Side-chain substitutions in a minibinder against a DUF2288 domain-containing protein

The site on this DUF2288 domain-containing protein posed a mixed chemical problem. A binder had to cover leucine, phenylalanine and alanine side chains on a largely helical surface while accommodating an arginine, a glutamine and several acidic residues beside them. All structures and effects described here came from computation, and none was measured experimentally.

Target sequence: MSNTDILRSKINLETAAYPWSELLRHFASGTVLVVQPGLDLVEVAFHMAEDHADVISALLEHGQMGKVSDEQAQAWLEQDAQHWTVVVKPWILVQERQK

Starting minibinder, 83 residues: MSRRSRRVVRRMSRDPSFQRVARLLRRVLRRAIRSGEEMAFSEFLRIAMEQLELSRKYSDRDIFIKLLALYFLLKREFERELQ

A model of the two together, with the target as the first chain:
């Protein structure tokens, strides 16, 4: 098993589901990044952990990752939406759970 | 929003701890608006959540709801004062 495979496995094991109401303090601190539903959250977290700046910049430019707007935070609170969540310090990456 | 959350949010208005935090937030927001600075709700909320006397008494959800109402009320008031 390669070192990158070990890191991906670690990230996958550390990924957990949280309702948005448990993430509000992190939202207020400005450290939450939303990852759009079509992406693999573990792979995005891996690229961040490995400091692959070109990959992350492209995601930001294409709107596939970004900060949470005030309007989105309010909508998620009303629904208490569940999010897959993983920490890549200082960031908290979230992705809304799909059925 | 739950019926219980609405009751807690109403009681918060009369709590001296909230009133102190609200006075702080009022000063900060007024200063920002008079300077022409834009203060996002997330920053307003962050300041409130840093006040331990409030965050130890109330859930993050109830603080969010209460502060959202306060934020809109104060922004409207202070923006009107500039006209």
């Amino acid at each position: 098993m390669s070192n990158t495979d070990i890191l991906r496995s670690k990230i996958n094991l550390e990924t957990a589901a949280y309702p948005w109401s448990e993430l509000l303090r992190h939202f207020a601190s400005g450290t939450v990044l939303v990852v759009q539903p079509g992406l693999d959250l573990v792979e995005v977290a891996f690229h961040m952990a490995e400091d692959h700046a070109d990959v992350i910049s492209a995601l930001l430019e294409h709107g596939q990752m970004g900060k949470v707007s005030d309007e989105q935070a309010q909508a998620w609170l009303e629904q208490d939406a569940q999010h897959w969540t993983v920490v890549v310090k200082p960031w908290i990456l979230v992705q809304e759970r799909q059925k | 929003m739950s019926r219980r959350s609405r009751r807690v949010v109403r009681r918060m208005s009369r709590d001296p701890s909230f009133q102190r935090v609200a006075r702080l937030l009022r000063r900060v927001l007024r200063r920002a608006i008079r300077s022409g600075e834009e203060m996002a709700f997330s920053e307003f909320l962050r300041i409130a959540m840093e006040q331990l006397e409030l965050s130890r008494k109330y859930s993050d959800r109830d603080i969010f709801i209460k502060l959202l109402a306060l934020y809109f009320l104060l922004k409207r008031e202070f923006e009107r004062e500039l006209q």

Initially, binder helix 3 lay against target Arg25, Phe27, Ala28 and Asp70. From helix 5, binder Phe64 reached target Leu24, Phe27, Ala73, Gln74 and Leu77. Each round made substitutions in the parent, meaning the best binder up to that point.

Round 1 combined L45W and R46W in helix 3 with D60Y in helix 5. Binder Leu45 had touched target Phe27 and Ala28, Arg46 had touched target Ala28, and Asp60 had lain against target Leu24 while forming a salt bridge with target Arg25. The variant ranked lower, and its placement on the target was uncertain. Crowding by the aromatic rings or loss of the charge pair could have been responsible.

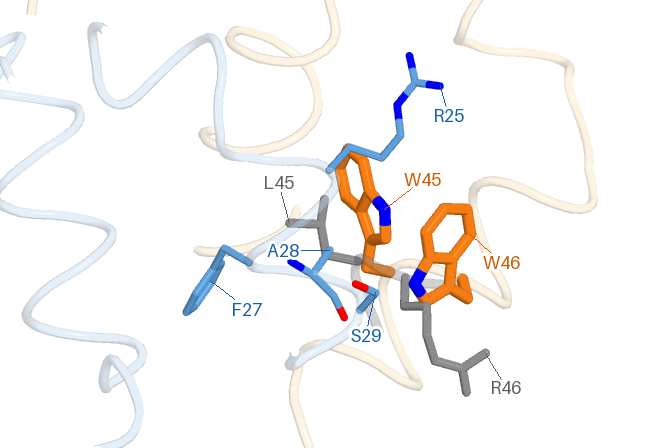
R46W and L45W near target Phe27 and Ala28, with old side chains in gray, new ones in orange and target residues in blue. Here and below, any dashes link polar atoms that lie close in one sampled model; a bond that most other predictions lack is treated as absent in the text.

Round 2 made the single substitution L68R in helix 5, where the leucine had rested on target Gln74. It came out far ahead in the prediction and became the parent. Arg68 hydrogen-bonded to target Gln74 and reached target Asp70, while binder Arg61 gained a salt bridge with target Asp80. A long, positively charged hydrogen-bond donor probably suited this acidic, polar patch better than a hydrocarbon did.

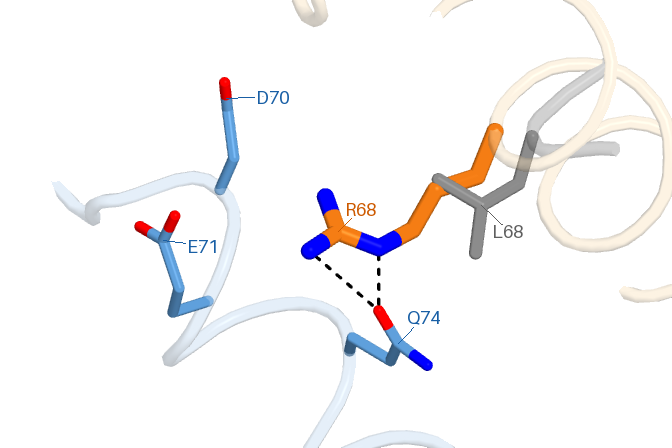
L68R beside target Asp70, Glu71 and Gln74.

Round 3 introduced M49Y, I65V and R68T. Binder Met49, in helix 3, had contacted target Leu24 and Arg25, Ile65 in helix 5 had grazed target Leu77, and Arg68 had engaged target Asp70 and Gln74. The set was predicted to be strongly deleterious and gave no reliable binding geometry. Threonine was probably too short to replace the arginine, although its effect was not isolated.

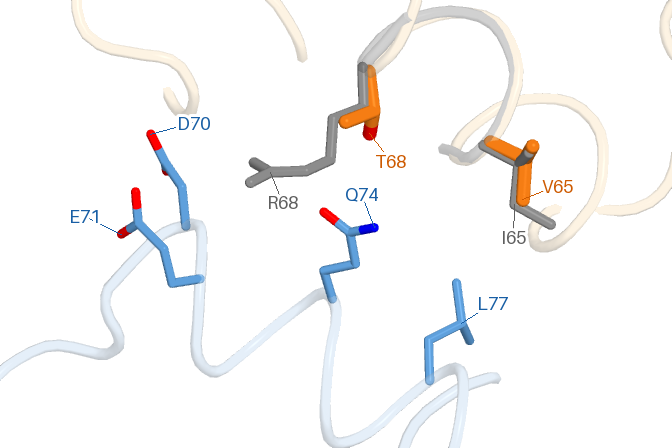
R68T and I65V laid onto the parent's pose, near target Asp70, Gln74 and Leu77.

Round 4 paired L45M with R46L, altering the binder leucine that covered target Phe27 and Ala28 and the arginine that also met Ala28. The pair came out behind in the prediction. Leu46 still touched target Ala28, whereas Met45 kept Ala28 but exchanged target Phe27 for Leu24. Branched leucine may have fitted the aromatic ring better than flexible methionine did.

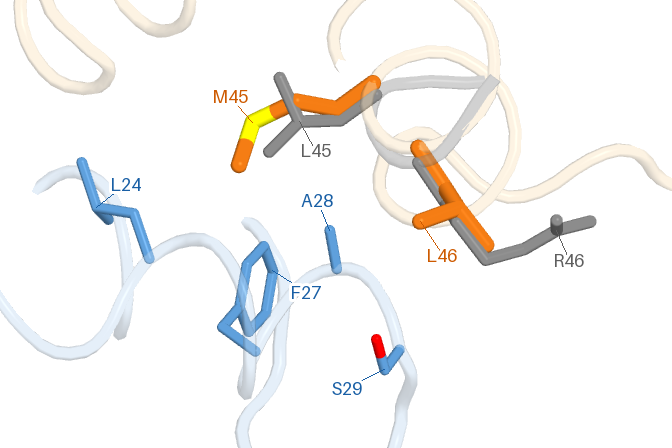
L45M and R46L with target Leu24, Phe27 and Ala28.

Round 5 tested D60T and R68A in helix 5. The aspartate had paired with target Arg25, and the arginine had hydrogen-bonded to target Gln74. This variant ranked far lower and could not be placed with confidence. Both replacements were short and uncharged, so charge complementarity was probably lost on both sides of the site.

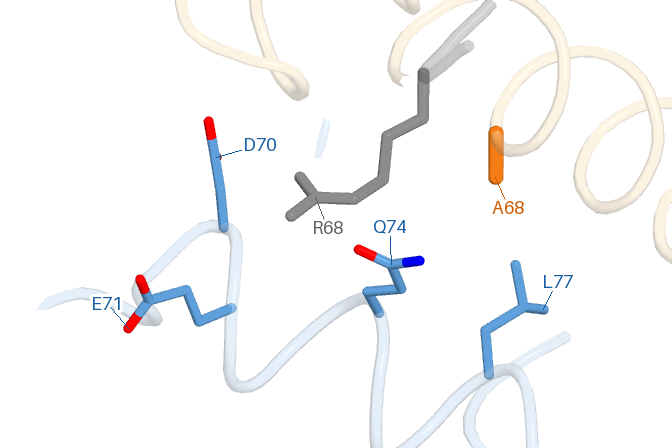
R68A near target Asp70, Glu71 and Gln74.

Round 6 brought together F18Y and R46N. Binder Phe18, in helix 2, had made no consistent contact with the target, while Arg46 had rested on target Ala28. The pair was predicted to be beneficial and was carried forward. Asn46 kept the Ala28 contact and Tyr18 stayed off the interface, so the contacts did not explain the gain or assign it to either substitution.

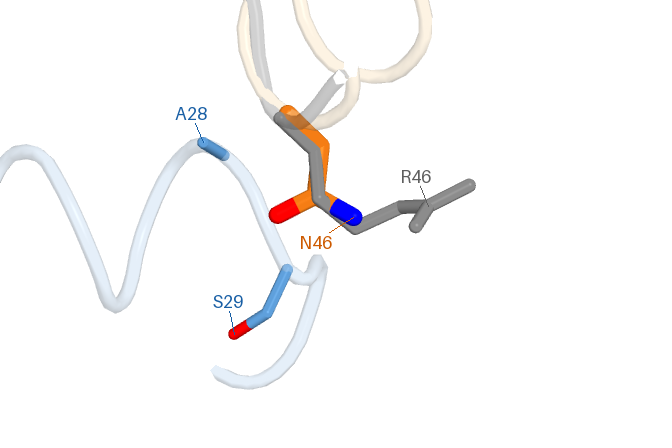
R46N beside target Ala28 and Ser29.

Round 7 comprised L24R, V28I and M49F. The binder's own Leu24 and Val28, in helix 2, had lacked stable target contacts. Its Met49 had touched target Leu24 and Arg25, with a backbone hydrogen bond to the latter. The variant ranked higher and became the parent. Phe49 lacked that hydrogen bond but covered target Ala28 as well as Leu24 and Arg25. Broader nonpolar packing by the ring was a plausible cause, though the helix 2 changes may have contributed.

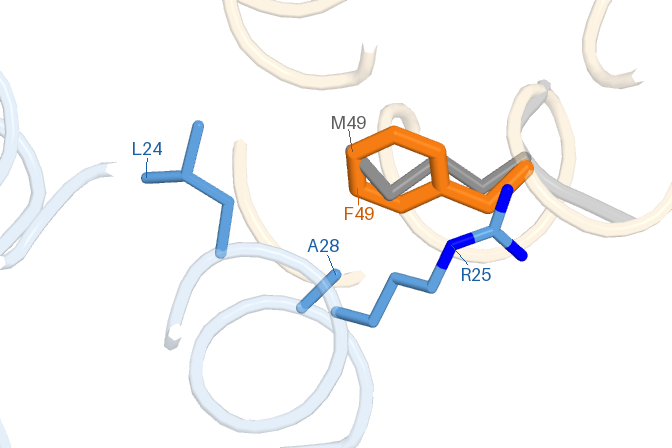
M49F with target Leu24, Arg25 and Ala28.

Round 8 applied F41K, R61M and I65N. Binder Phe41, in helix 3, had met target Asp70 through packing and a backbone hydrogen bond. Arg61 had touched target Leu77 and paired with target Asp80, and Ile65 had brushed the same leucine. The combination came out far behind in the prediction, with no dependable pose. Replacing hydrophobic side chains with polar ones while removing a salt bridge may have disrupted several parts of the interface.

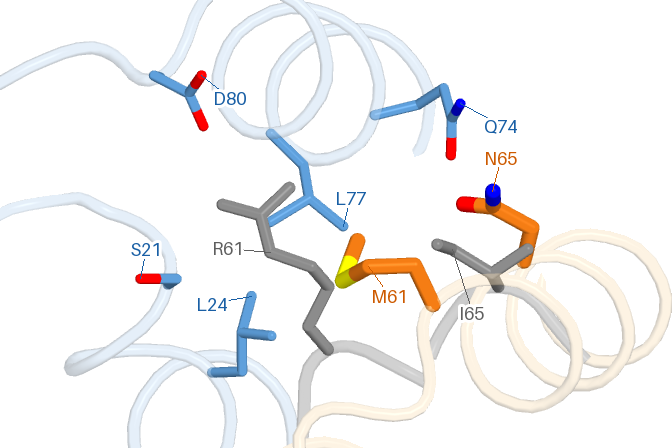
R61M and I65N superimposed on the parent's pose, near target Gln74, Leu77 and Asp80.

Round 9 altered helix 3 with F41S, L45I and F49H. Binder Phe41 had contacted target Asp70, while Leu45 and Phe49 had together covered target Leu24, Arg25, Phe27 and Ala28. The set was predicted to be strongly deleterious, and the binding geometry was unresolved. Serine and histidine probably left too little nonpolar surface, and isoleucine may have packed differently from leucine.

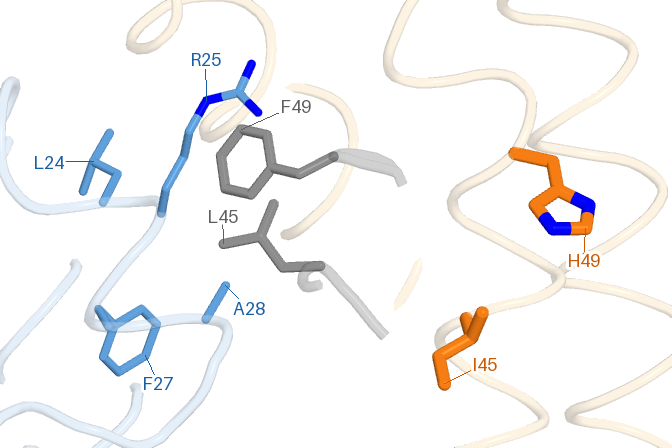
L45I and F49H laid onto the parent's pose, with target Leu24, Arg25, Phe27 and Ala28.

Round 10 made only S42V, at a helix 3 serine lying against target Phe27 and Ala28. It ranked far lower. Val42 kept both neighbours and binder Phe49 gained a backbone hydrogen bond to target Arg25, but binder Arg61 lost its salt bridge to target Asp80 and binder Phe64 lost target Ala73. These remote changes suggested that the bulkier, branched side chain shifted how the binder sat.

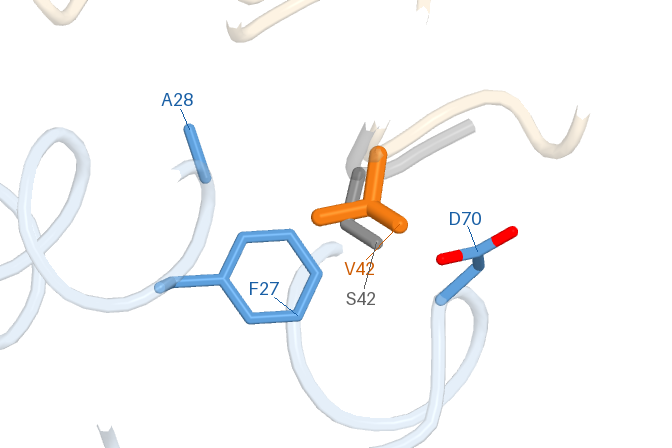
S42V near target Phe27, Ala28 and Asp70.

Round 11 combined N46R and R68K. In this parent, Asn46 had touched target Ala28 and Ser29, and Arg68 had simply rested on target Gln74. The variant came out far behind in the prediction. Arg46 retained only target Ala28, Lys68 still met target Gln74, and binder Phe49 gained a backbone hydrogen bond to target Arg25. These modest differences did not explain so large a drop, but keeping a positive charge at position 68 was not enough to protect this pair.

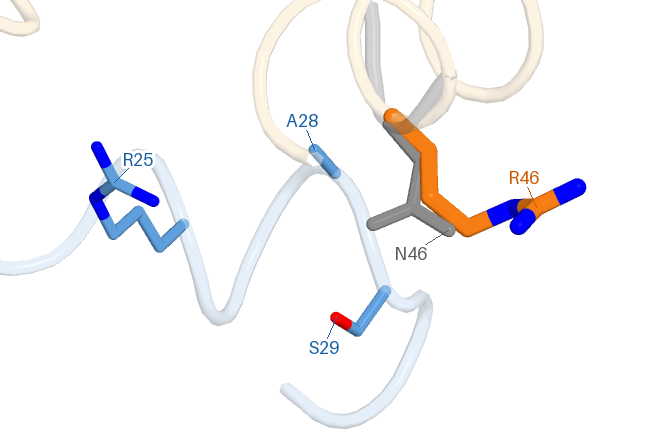
N46R beside target Arg25, Ala28 and Ser29.

Round 12 introduced D60W and R68L, replacing the binder aspartate that met target Leu24 and Arg25 and the arginine that met target Gln74. The design ranked far lower, and no trustworthy pose emerged. Tryptophan could not preserve the salt bridge, and leucine reversed the substitution from round 2, so both probably contributed.

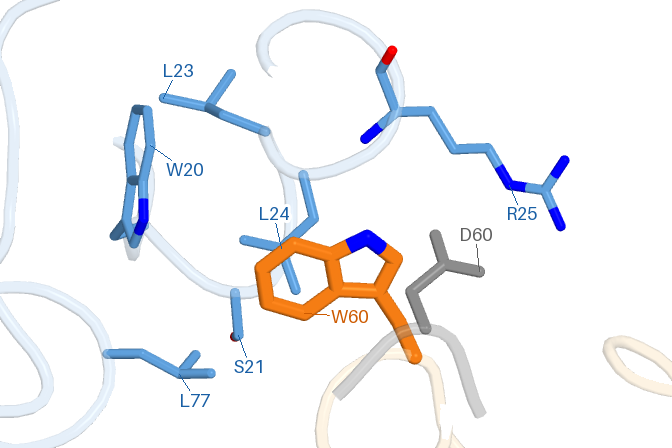
D60W superimposed on the parent's pose, near target Ser21, Leu24 and Arg25.

Round 13 tested L45F, S55V and R61A. Binder Leu45 had covered target Phe27 and Ala28, Ser55 in helix 4 had lightly touched target Arg25, and Arg61 had engaged target Leu77 and Asp80. The set was predicted to be strongly deleterious and left the binder's position uncertain. A ring at position 45 may have been too large, and alanine at 61 could not have paired with the target aspartate.

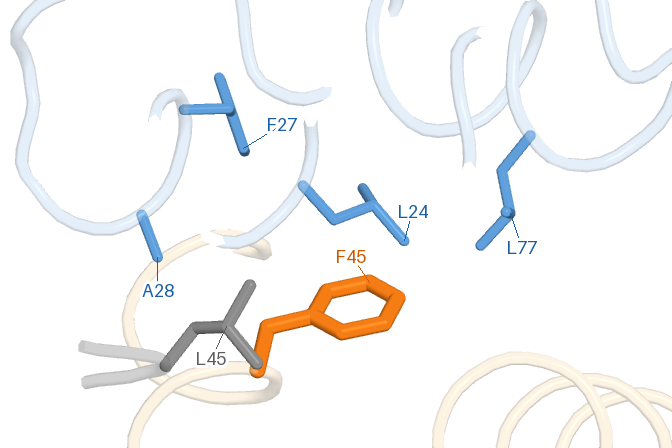
L45F among target Leu24, Phe27, Ala28 and Leu77.

Round 14 made M12V, L52P and F72L in binder helices 1, 4 and 5, at positions with no persistent target contact. The variant came out ahead in the prediction and became the parent. The new side chains also stayed off the interface. However, binder Ser2 and Ser5 now hydrogen-bonded to target Glu78, and binder Arg4 replaced Arg61 as the partner of target Asp80. Altered packing within the binder may have brought its N-terminus toward the target, though no single substitution could be credited.

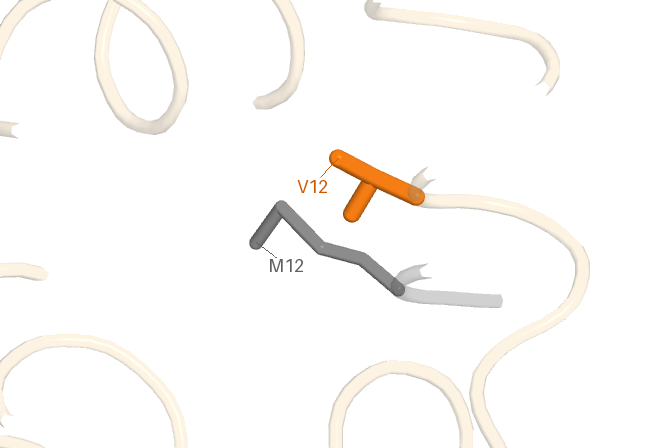
M12V, with no target residue close enough to be drawn.

Round 15 combined A40E, in a binder loop, with L72K and L73R in helix 5. None of the old residues had consistently touched the target. The set was predicted to be about neutral, and the parent was retained. Glu40 formed a salt bridge with target Lys67, and binder Arg61 bonded to target Asp80 and the backbone of target Leu77, while Lys72 and Arg73 found no steady partner. Exposed charge pairs often barely repay the cost of shedding water, which may explain the lack of gain.

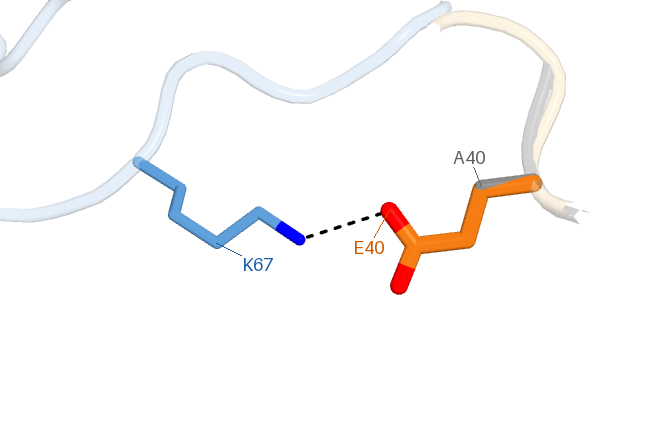
A40E beside target Lys67.

Round 16 paired F49L with R68E. Binder Phe49 had covered target Leu24, Arg25 and Ala28. Arg68 had touched target Asp70, hydrogen-bonded to target Gln74 and, in this parent, formed a salt bridge with target Glu71. The variant ranked far lower. Leu49 kept only target Arg25, and Glu68 only its packing against target Gln74. Binder Arg4 and Ile65 lost target Asp80 and Leu77, respectively, although binder Arg61 gained a hydrogen bond to that leucine's backbone. Reduced coverage and repulsion from the acidic patch were both likely causes.

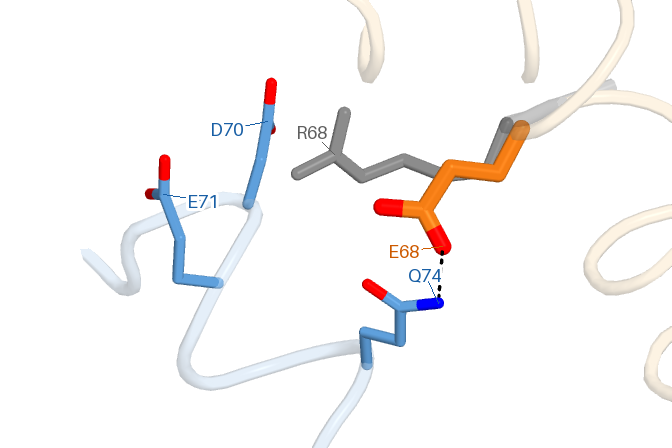
R68E with target Asp70, Glu71 and Gln74.

Round 17 made R68M alone, replacing the arginine that engaged target Asp70, Glu71 and Gln74. It came out behind in the prediction. Met68 merely rested on target Gln74. Binder Ser2, Arg4 and Ile65 lost their respective interactions with target Glu78, Asp80 and Leu77, while binder Arg61 again bonded to the leucine's backbone. Methionine retains much of arginine's length, so the loss suggested that the charged, hydrogen-bonding tip mattered.

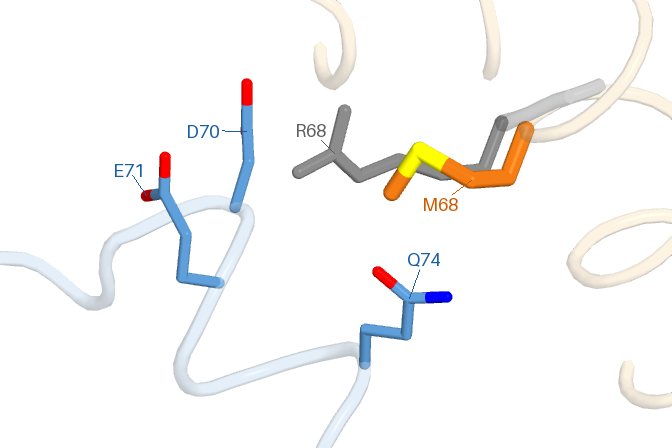
R68M near target Asp70, Glu71 and Gln74.

The best design overall was that of round 14, which carried M12V, F18Y, L24R, V28I, R46N, M49F, L52P, L68R and F72L. It ranked far higher than the start, and its interface was predicted with confidence.

Final sequence: MSRRSRRVVRRVSRDPSYQRVARRLRRILRRAIRSGEEMAFSEFLNIAFEQPELSRKYSDRDIFIKLRALYLLLKREFERELQ

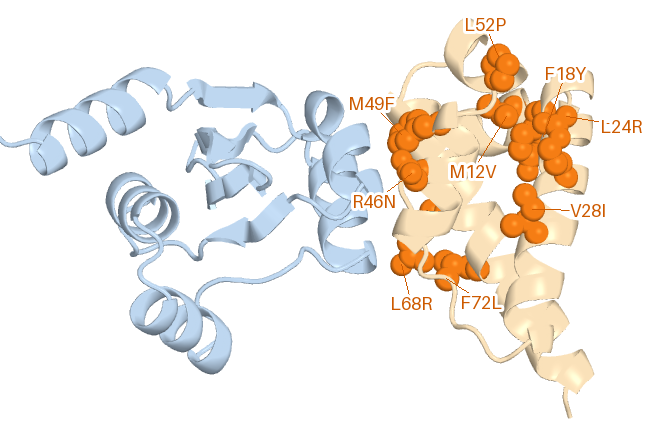
The final complex, with the target in pale blue, the binder in pale orange and side chains that differ from the start as orange spheres.

The predictions favored a nonpolar centre bordered by complementary charges. Binder Phe41, Leu45, Phe49, Phe64 and Ile65 together covered target Leu24, Phe27, Ala28, Ala73 and Leu77, although Phe64 itself was never varied. Beside them, the predictions preferred a small serine at position 42, and the best design had asparagine at 46. The clearest preference was for arginine at 68, facing target Asp70, Glu71 and Gln74. An aspartate at 60 matched target Arg25, arginine at 61 lay along target Leu77, and binder Ser2, Arg4 and Ser5 supplied partners for target Glu78 and Asp80.

Single substitutions argued against leucine or methionine at binder position 68 and valine at 42. Less directly, combined substitutions argued against short or acidic residues at 68, large rings at 45, replacing the phenylalanines at 41 and 49, and removing the charges at 60 and 61. The predictions favored keeping this close fit and charge pattern, and showed no clear advantage for the variant that added further salt bridges at the rim.